# Tuning an antibody Fv against an antibiotic biosynthesis monooxygenase

The target is an antibiotic biosynthesis monooxygenase from Actinomycetota, or possibly one domain of it. Its site combines an alanine-rich helical surface with neighbouring loops.

Target: MIIIHGWADIEPARRDEVAEAAVALEAKSLTEPGNIHYGLSWSVERPNRLCLIEVWTDAAAHHAHTEEANVRAFSQLAAASCVEPPTFERYEGQPTS

Starting Fv: VH: DVQLQESGPSLVKPSQTLSLTCSVTGDSITNADWSWIRKFPGNRLEYMGYVSYNGKIFYNPSLKSRISITRDTSKNQYYLDLNSVTTEDTATYYCANDFDPYWGQGTLVTVSA VL: DIVLTQSPATLSVTPGNSVSLSCRASQSIYYVLHWYQQKSHESPRLLIKFASELESGIPSRFSGSGSGTDFTLSINSVETEDFGMYFCQQTRELPHTFGGGTKLEIK

Folding the sequences together gives this model.
Amino acid sequence: MIIIHGWADIEPARRDEVAEAAVALEAKSLTEPGNIHYGLSWSVERPNRLCLIEVWTDAAAHHAHTEEANVRAFSQLAAASCVEPPTFERYEGQPTS
Amino acid sequence: DVQLQESGPSLVKPSQTLSLTCSVTGDSITNADWSWIRKFPGNRLEYMGYVSYNGKIFYNPSLKSRISITRDTSKNQYYLDLNSVTTEDTATYYCANDFDPYWGQGTLVTVSA
Amino acid sequence: DIVLTQSPATLSVTPGNSVSLSCRASQSIYYVLHWYQQKSHESPRLLIKFASELESGIPSRFSGSGSGTDFTLSINSVETEDFGMYFCQQTRELPHTFGGGTKLEIK
Repeated sequence: MIIIHGWADIEPARRDEVAEAAVALEAKSLTEPGNIHYGLSWSVERPNRLCLIEVWTDAAAHHAHTEEANVRAFSQLAAASCVEPPTFERYEGQPTS
Repeated sequence: DVQLQESGPSLVKPSQTLSLTCSVTGDSITNADWSWIRKFPGNRLEYMGYVSYNGKIFYNPSLKSRISITRDTSKNQYYLDLNSVTTEDTATYYCANDFDPYWGQGTLVTVSA
Repeated sequence: DIVLTQSPATLSVTPGNSVSLSCRASQSIYYVLHWYQQKSHESPRLLIKFASELESGIPSRFSGSGSGTDFTLSINSVETEDFGMYFCQQTRELPHTFGGGTKLEIK
């Protein structure tokens, strides 16, 4: 499985616009081939930090997701709305239980 | 790779509509956001607007209701219409991909009586 | 609209020397600034995105720095192919805007 973990600190004035786009992104991503999980959330202690967790069956499924126009559009909106560049980390793994 | 090509008239009379076509090859226009940008004499660049991957539109407020951007997904083309042109609309017009930095070669449109 | 002010308007340099080009924004755009090169009769070419990220295929003698309102494009050891116009662009908010440009010319 492929796991993507990331976060972005969103400028407060853009929080609502980003949140609306994030809801749409999550809903669509959950329908995509090979998606196991797709979750966007706000950090409890950092209310303007948007957090992302993705789980995909394999790298091909994740790669296909990154090529989707709505994903690229969201990435552009997020980059334009962040106070500093977003962070993303990629892992390979399997659930242990 | 993605290529963009502008086409249309090089001369337009004042008060008429300037109409340009951008032909896209190498990818579907439903896979990116597509913009029009113009460069005036004296090197000033202006972002005119875009049509999104899903057909949503943005127009620069400086162009008010004069601008229209449309697309035809079956032809893999998108279009610019600029109404009621004046000599101040003389510029080189570029089509561009807003997701990847692909620009067309540009087409000079002169507005002259 | 966010105004981008580029300076100097013209920069004369002997090949082999290094230069820095300035772009100043009328309000904070954080890091959301891009640098383009445009030679005569060519389309703009992206050099640097998001203030400091070198675009694929661009020589490493180009680098970008800055944040907030003040940004710099640096060219180490200018080559003859580097002469032309340089524009900054912000995509922090719509409408996207460009600077007025800096002409880099041979001294």

All structures and binding outcomes here are computed, not measured. Numbering is sequential along each chain. Antibody residues are marked heavy or light, and unmarked residues are the target's.

Initially, heavy Y53 and heavy F99 cover the helical stretch from A69 to Q76. Heavy D100 forms a salt bridge with R72, and the heavy D98 backbone hydrogen-bonds to Q76. Light Y31 lies across A79 and the C82–P85 loop, while light Y30 and light R92 engage E11.

1. Seemingly, the heavy D100->Y + light Y31->R + light R92->T variant has far lower predicted affinity than the start. It cannot be placed reliably on the target. Removing the charged partners of R72 and E11, along with the ring on the loop, probably undermines both ends of the interface.

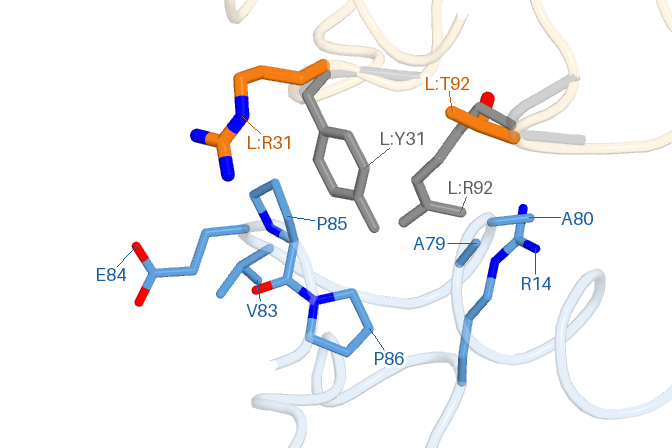
Light Y31->R + light R92->T are overlaid on the earlier pose near R14, A80 and P85, with old side chains gray, new ones orange and target residues blue. Each close-up shows one of several predicted models, with close polar atoms joined by dashes; the text counts only contacts that most of the models share.

2. For heavy F99->I + heavy D100->W + light Y30->N + light Y31->I, predicted binding deteriorates. Heavy I99 retains only Q76, light I31 retains only P85, and heavy W100 rests against R72 without a salt bridge. The antibody shifts and heavy Y53 leaves the helix, suggesting that the smaller side chains cover this surface poorly.

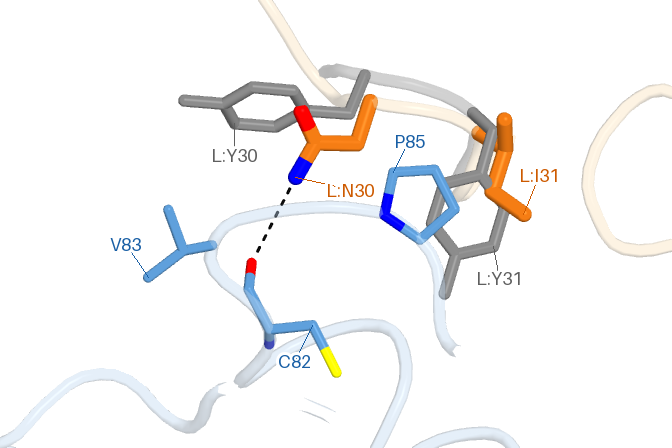
Light Y31->I + light Y30->N appear near C82, V83 and P85, with the old binder overlaid on the new pose.

3. Heavy F99->Q + light Y31->S + light T91->F is expected to weaken binding greatly. No dependable arrangement emerges. Polar groups replace rings that covered A73 and P85, probably sacrificing hydrophobic contact, while light 91, which only grazed A80, gains bulk.

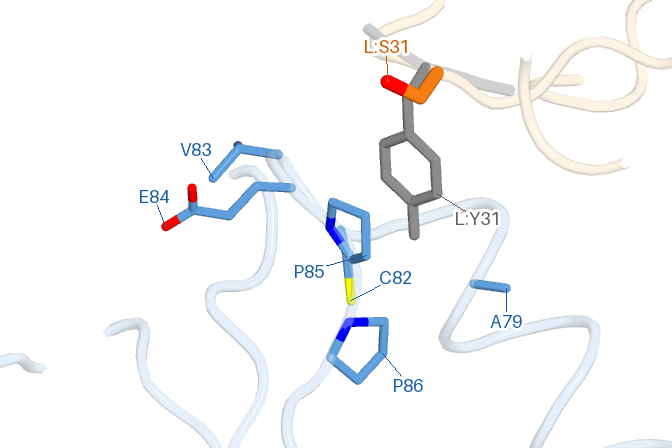
Light Y31->S is overlaid on the earlier pose near A79 and P85.

4. The heavy D98->E + light Y31->L + light T91->I + light R92->E variant has much lower modelled affinity. Its placement is uncertain, but glutamate at light 92 could repel E11, which the arginine attracted.

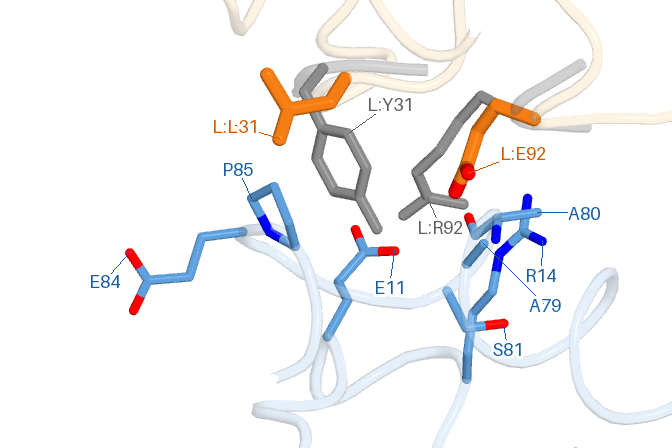
Light R92->E + light Y31->L are overlaid on the earlier pose near E11, R14 and P85.

5. With heavy D98->E + light Y30->L + light R92->K, predicted binding deteriorates sharply. The new contacts are unreliable. Leucine cannot reproduce light Y30's hydrogen bond to E11, and lysine keeps arginine's charge without its broad hydrogen-bonding group. Either could matter, as could the longer heavy 98 side chain.

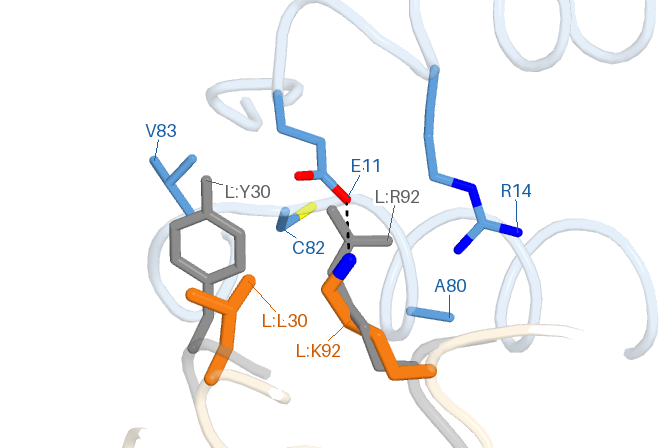
Light R92->K + light Y30->L appear near E11, R14 and V83.

6. Heavy Y53->V + heavy D98->E + light Y31->D is expected to weaken binding severely. No clear binding mode results. The rings against A69 and P85 are gone, and an aspartate near E84 may add repulsion.

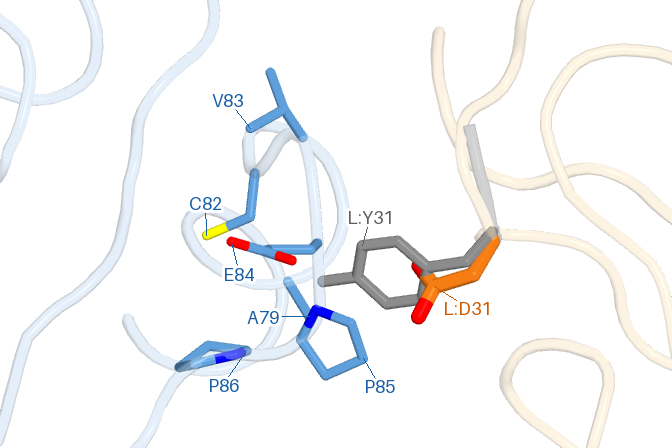
Light Y31->D is overlaid on the earlier pose near E84 and P85.

7. The heavy D33->N + heavy N54->D + light Y31->W variant has higher predicted affinity and becomes the running best. Light W31 gives up the tyrosine's hydrogen bond to the A79 backbone and its contact with V83, but reaches P86. Light R92 now bonds to that backbone instead. A broad indole plausibly suits the proline pair, though the heavy edits may contribute despite making no lasting contact.

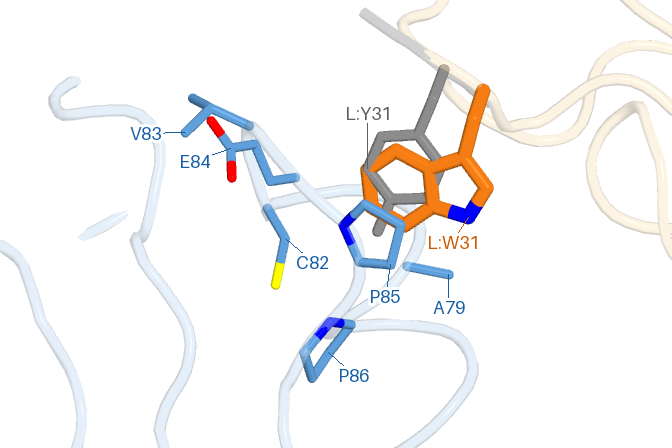
Light Y31->W appears beside A79, P85 and P86.

8. For heavy Y53->W + heavy F99->Y + light Y30->M + light W31->H, computed binding falls steeply. The complex is poorly defined. Histidine offers the prolines less surface, and the enlarged heavy-chain rings may crowd A69 and A73.

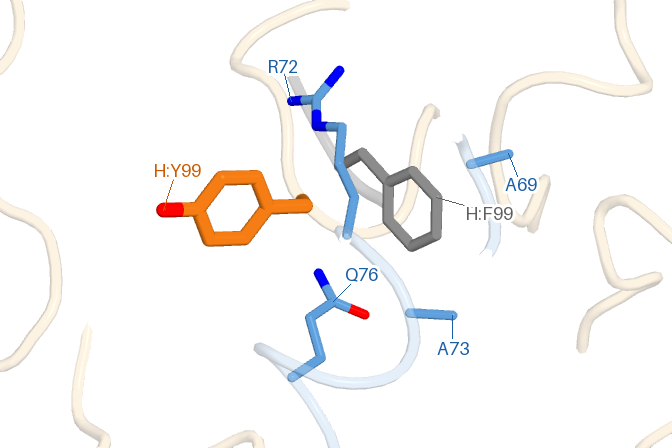
Heavy F99->Y is overlaid on the earlier pose near A69, R72, A73 and Q76.

9. Heavy T30->I + heavy Y53->F + heavy F99->Y + light V32->L is expected to weaken binding greatly. These modest substitutions leave no trustworthy pose. An added hydroxyl at heavy 99 may fit poorly against the helix, as may a larger light 32 against A79, but neither is tested alone.

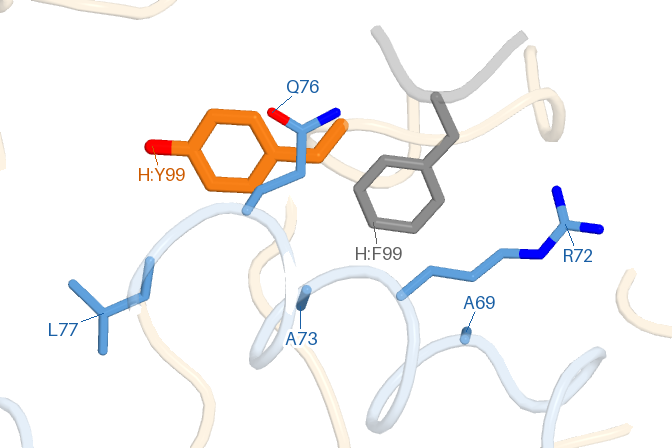
Heavy F99->Y appears near A73, Q76 and L77.

10. The heavy N31->I + heavy F99->Y + light Y30->F + light T91->I variant has far lower predicted affinity. It finds no convincing placement. The isoleucines replace residues that only brushed A69 and A80. Tyrosine at heavy 99 is shared with the previous two variants, making it a suspect without proving the case.

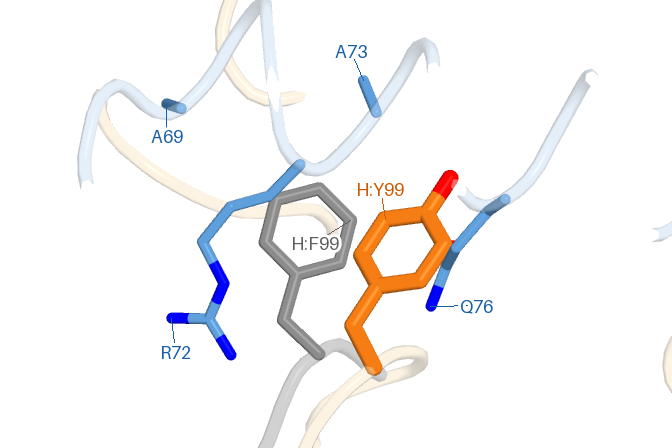
Heavy F99->Y is overlaid on the earlier pose beside R72, A73 and Q76.

11. With heavy I29->V + heavy P101->M + light S52->N + light H96->Y, predicted binding improves, and all four edits join the running best. None of the old side chains held the target steadily, and of the new ones only light Y96 grazes it, at Q76. Light Y30 regains packing against E11, while light F50 loosens from A79. These contacts do not readily explain the gain.

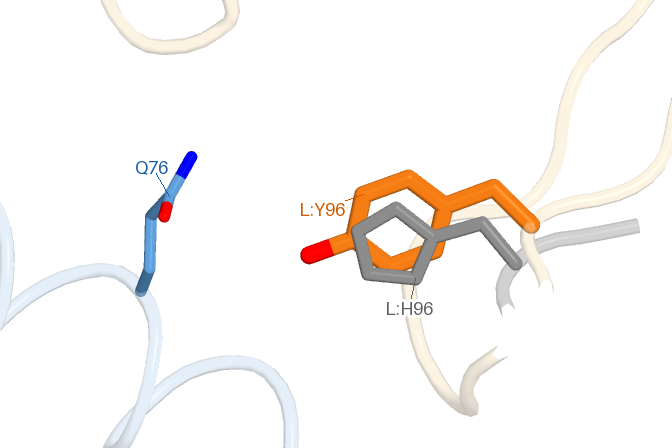
Light H96->Y appears beside Q76.

12. Heavy F99->W + light W31->F + light R92->S + light Y96->L is expected to weaken binding sharply. Heavy W99 loses A69, and light F31 loses A79 and P86. Light S92 forfeits the E11 salt bridge and the arginine's bonds to the backbone of A79, A80 and C82. Its new backbone bond to R14 is apparently little compensation.

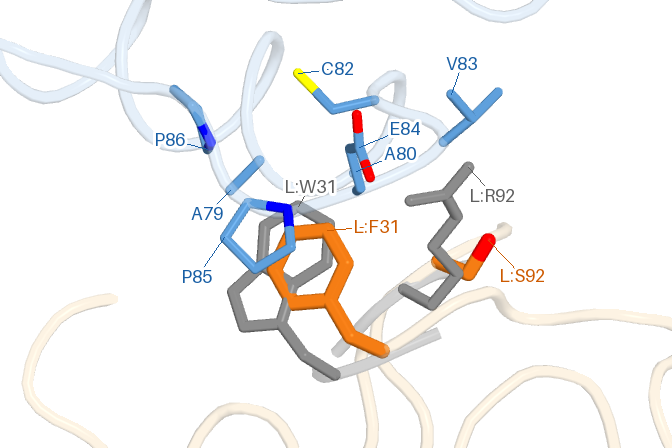
Light W31->F + light R92->S appear near A79, A80 and P86.

13. The heavy V29->I + heavy M101->P + light W31->Y + light N52->S variant has lower modelled affinity. Light Y31 recovers its bond to the A79 backbone but loses P86, and light Y30 loses its bond to E11. This fits a preference for tryptophan, although the other reversions could act indirectly.

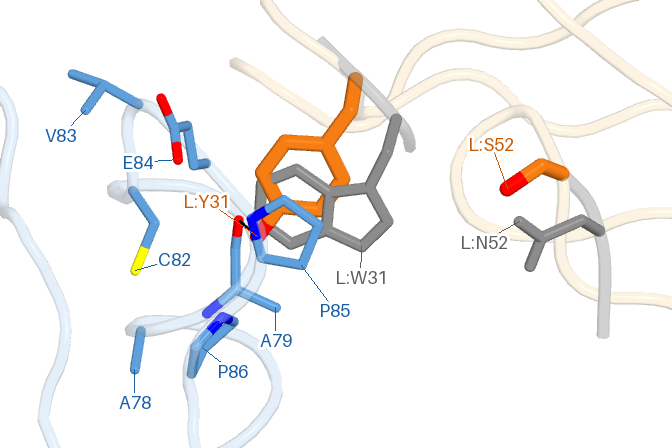
Light W31->Y + light N52->S are shown with A79, P85 and P86.

14. For heavy Y53->F + heavy D100->G + light Y30->D + light Y96->N, predicted binding deteriorates severely. The docking is uncertain. Glycine cannot form the R72 salt bridge, and aspartate at light 30 may repel E11, the tyrosine's hydrogen-bond partner.

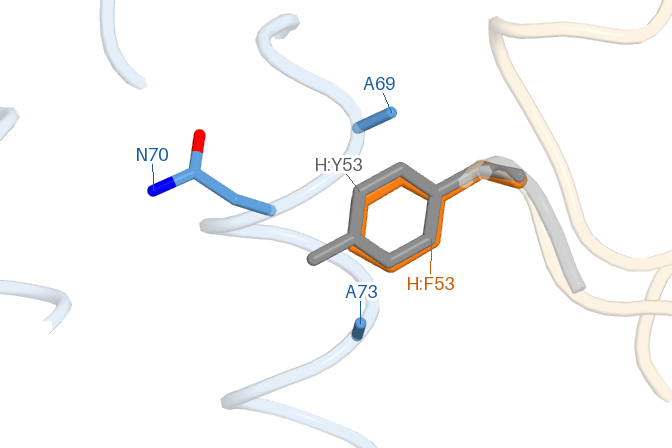
Heavy Y53->F is overlaid on the earlier pose near A69, N70 and A73.

15. Heavy T30->L + heavy Y53->N + light Y30->F is expected to weaken binding greatly. Heavy L30 still only skims A69, heavy N53 loses N70 and A73, and heavy F99 slips off A69. Light F30 still meets E11 and V83 but lacks the hydroxyl that bonded to E11. Both thinner helix coverage and the missing bond probably count.

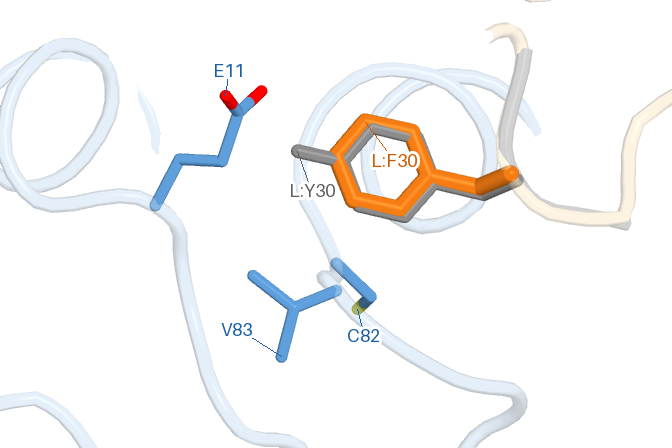
Light Y30->F appears near E11, C82 and V83.

16. The heavy F99->L + light W31->S + light F50->D + light Y96->H variant has much lower predicted affinity. Heavy L99 loses A69 and Q76, and none of the edited light residues keeps a stable contact. New hydrogen bonds from heavy N31 to R72 seemingly cannot replace the aromatic packing.

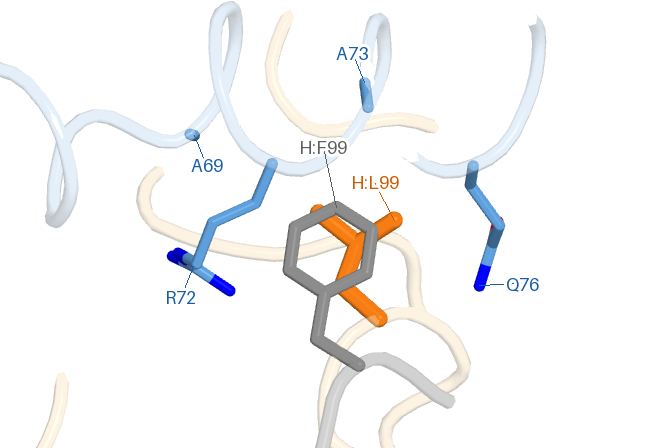
Heavy F99->L appears near A69, R72, A73 and Q76.

17. With heavy N31->D + heavy N33->L + heavy Y53->F + light W31->Y, computed binding falls steeply. Heavy N33 hydrogen-bonds to Q76 in the running best. Leucine cannot, and heavy D98's bond to Q76 also disappears. Light Y31 loses A79 and P86. These losses seem the likelier causes, since heavy F53 keeps the tyrosine's contacts and heavy D31 stays peripheral.

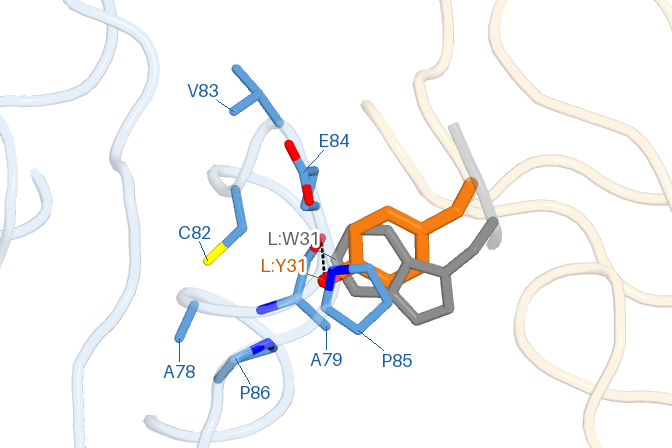
Light W31->Y appears beside A79, P85 and P86.

The overall best is variant 11, predicted to bind far better than the start. It carries heavy I29->V + heavy D33->N + heavy N54->D + heavy P101->M + light Y31->W + light S52->N + light H96->Y.

Final Fv: VH: DVQLQESGPSLVKPSQTLSLTCSVTGDSVTNANWSWIRKFPGNRLEYMGYVSYDGKIFYNPSLKSRISITRDTSKNQYYLDLNSVTTEDTATYYCANDFDMYWGQGTLVTVSA VL: DIVLTQSPATLSVTPGNSVSLSCRASQSIYWVLHWYQQKSHESPRLLIKFANELESGIPSRFSGSGSGTDFTLSINSVETEDFGMYFCQQTRELPYTFGGGTKLEIK

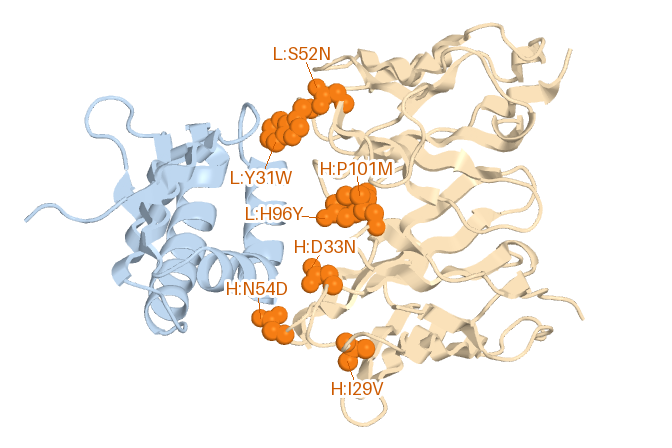
The final complex shows the target in pale blue, the binder in pale orange and side chains changed from the start as orange spheres.

Along the helix, the predictions favor tyrosine at heavy 53 and phenylalanine at heavy 99 over A69 and A73, aspartate at heavy 100 opposite R72, and hydrogen bonds to Q76 from heavy N33 and the heavy D98 backbone. Toward the loops, they favor tryptophan at light 31 against P85 and P86, a compact valine at light 32 against A79, and tyrosine at light 30 bonded to E11. Arginine at light 92 links E11 to the backbone around A80.

Because every variant combines edits, each preference remains an inference. The predictions argue against shrinking the interface rings, enlarging heavy 99, removing the salt bridges, or placing acidic side chains beside E11 and E84.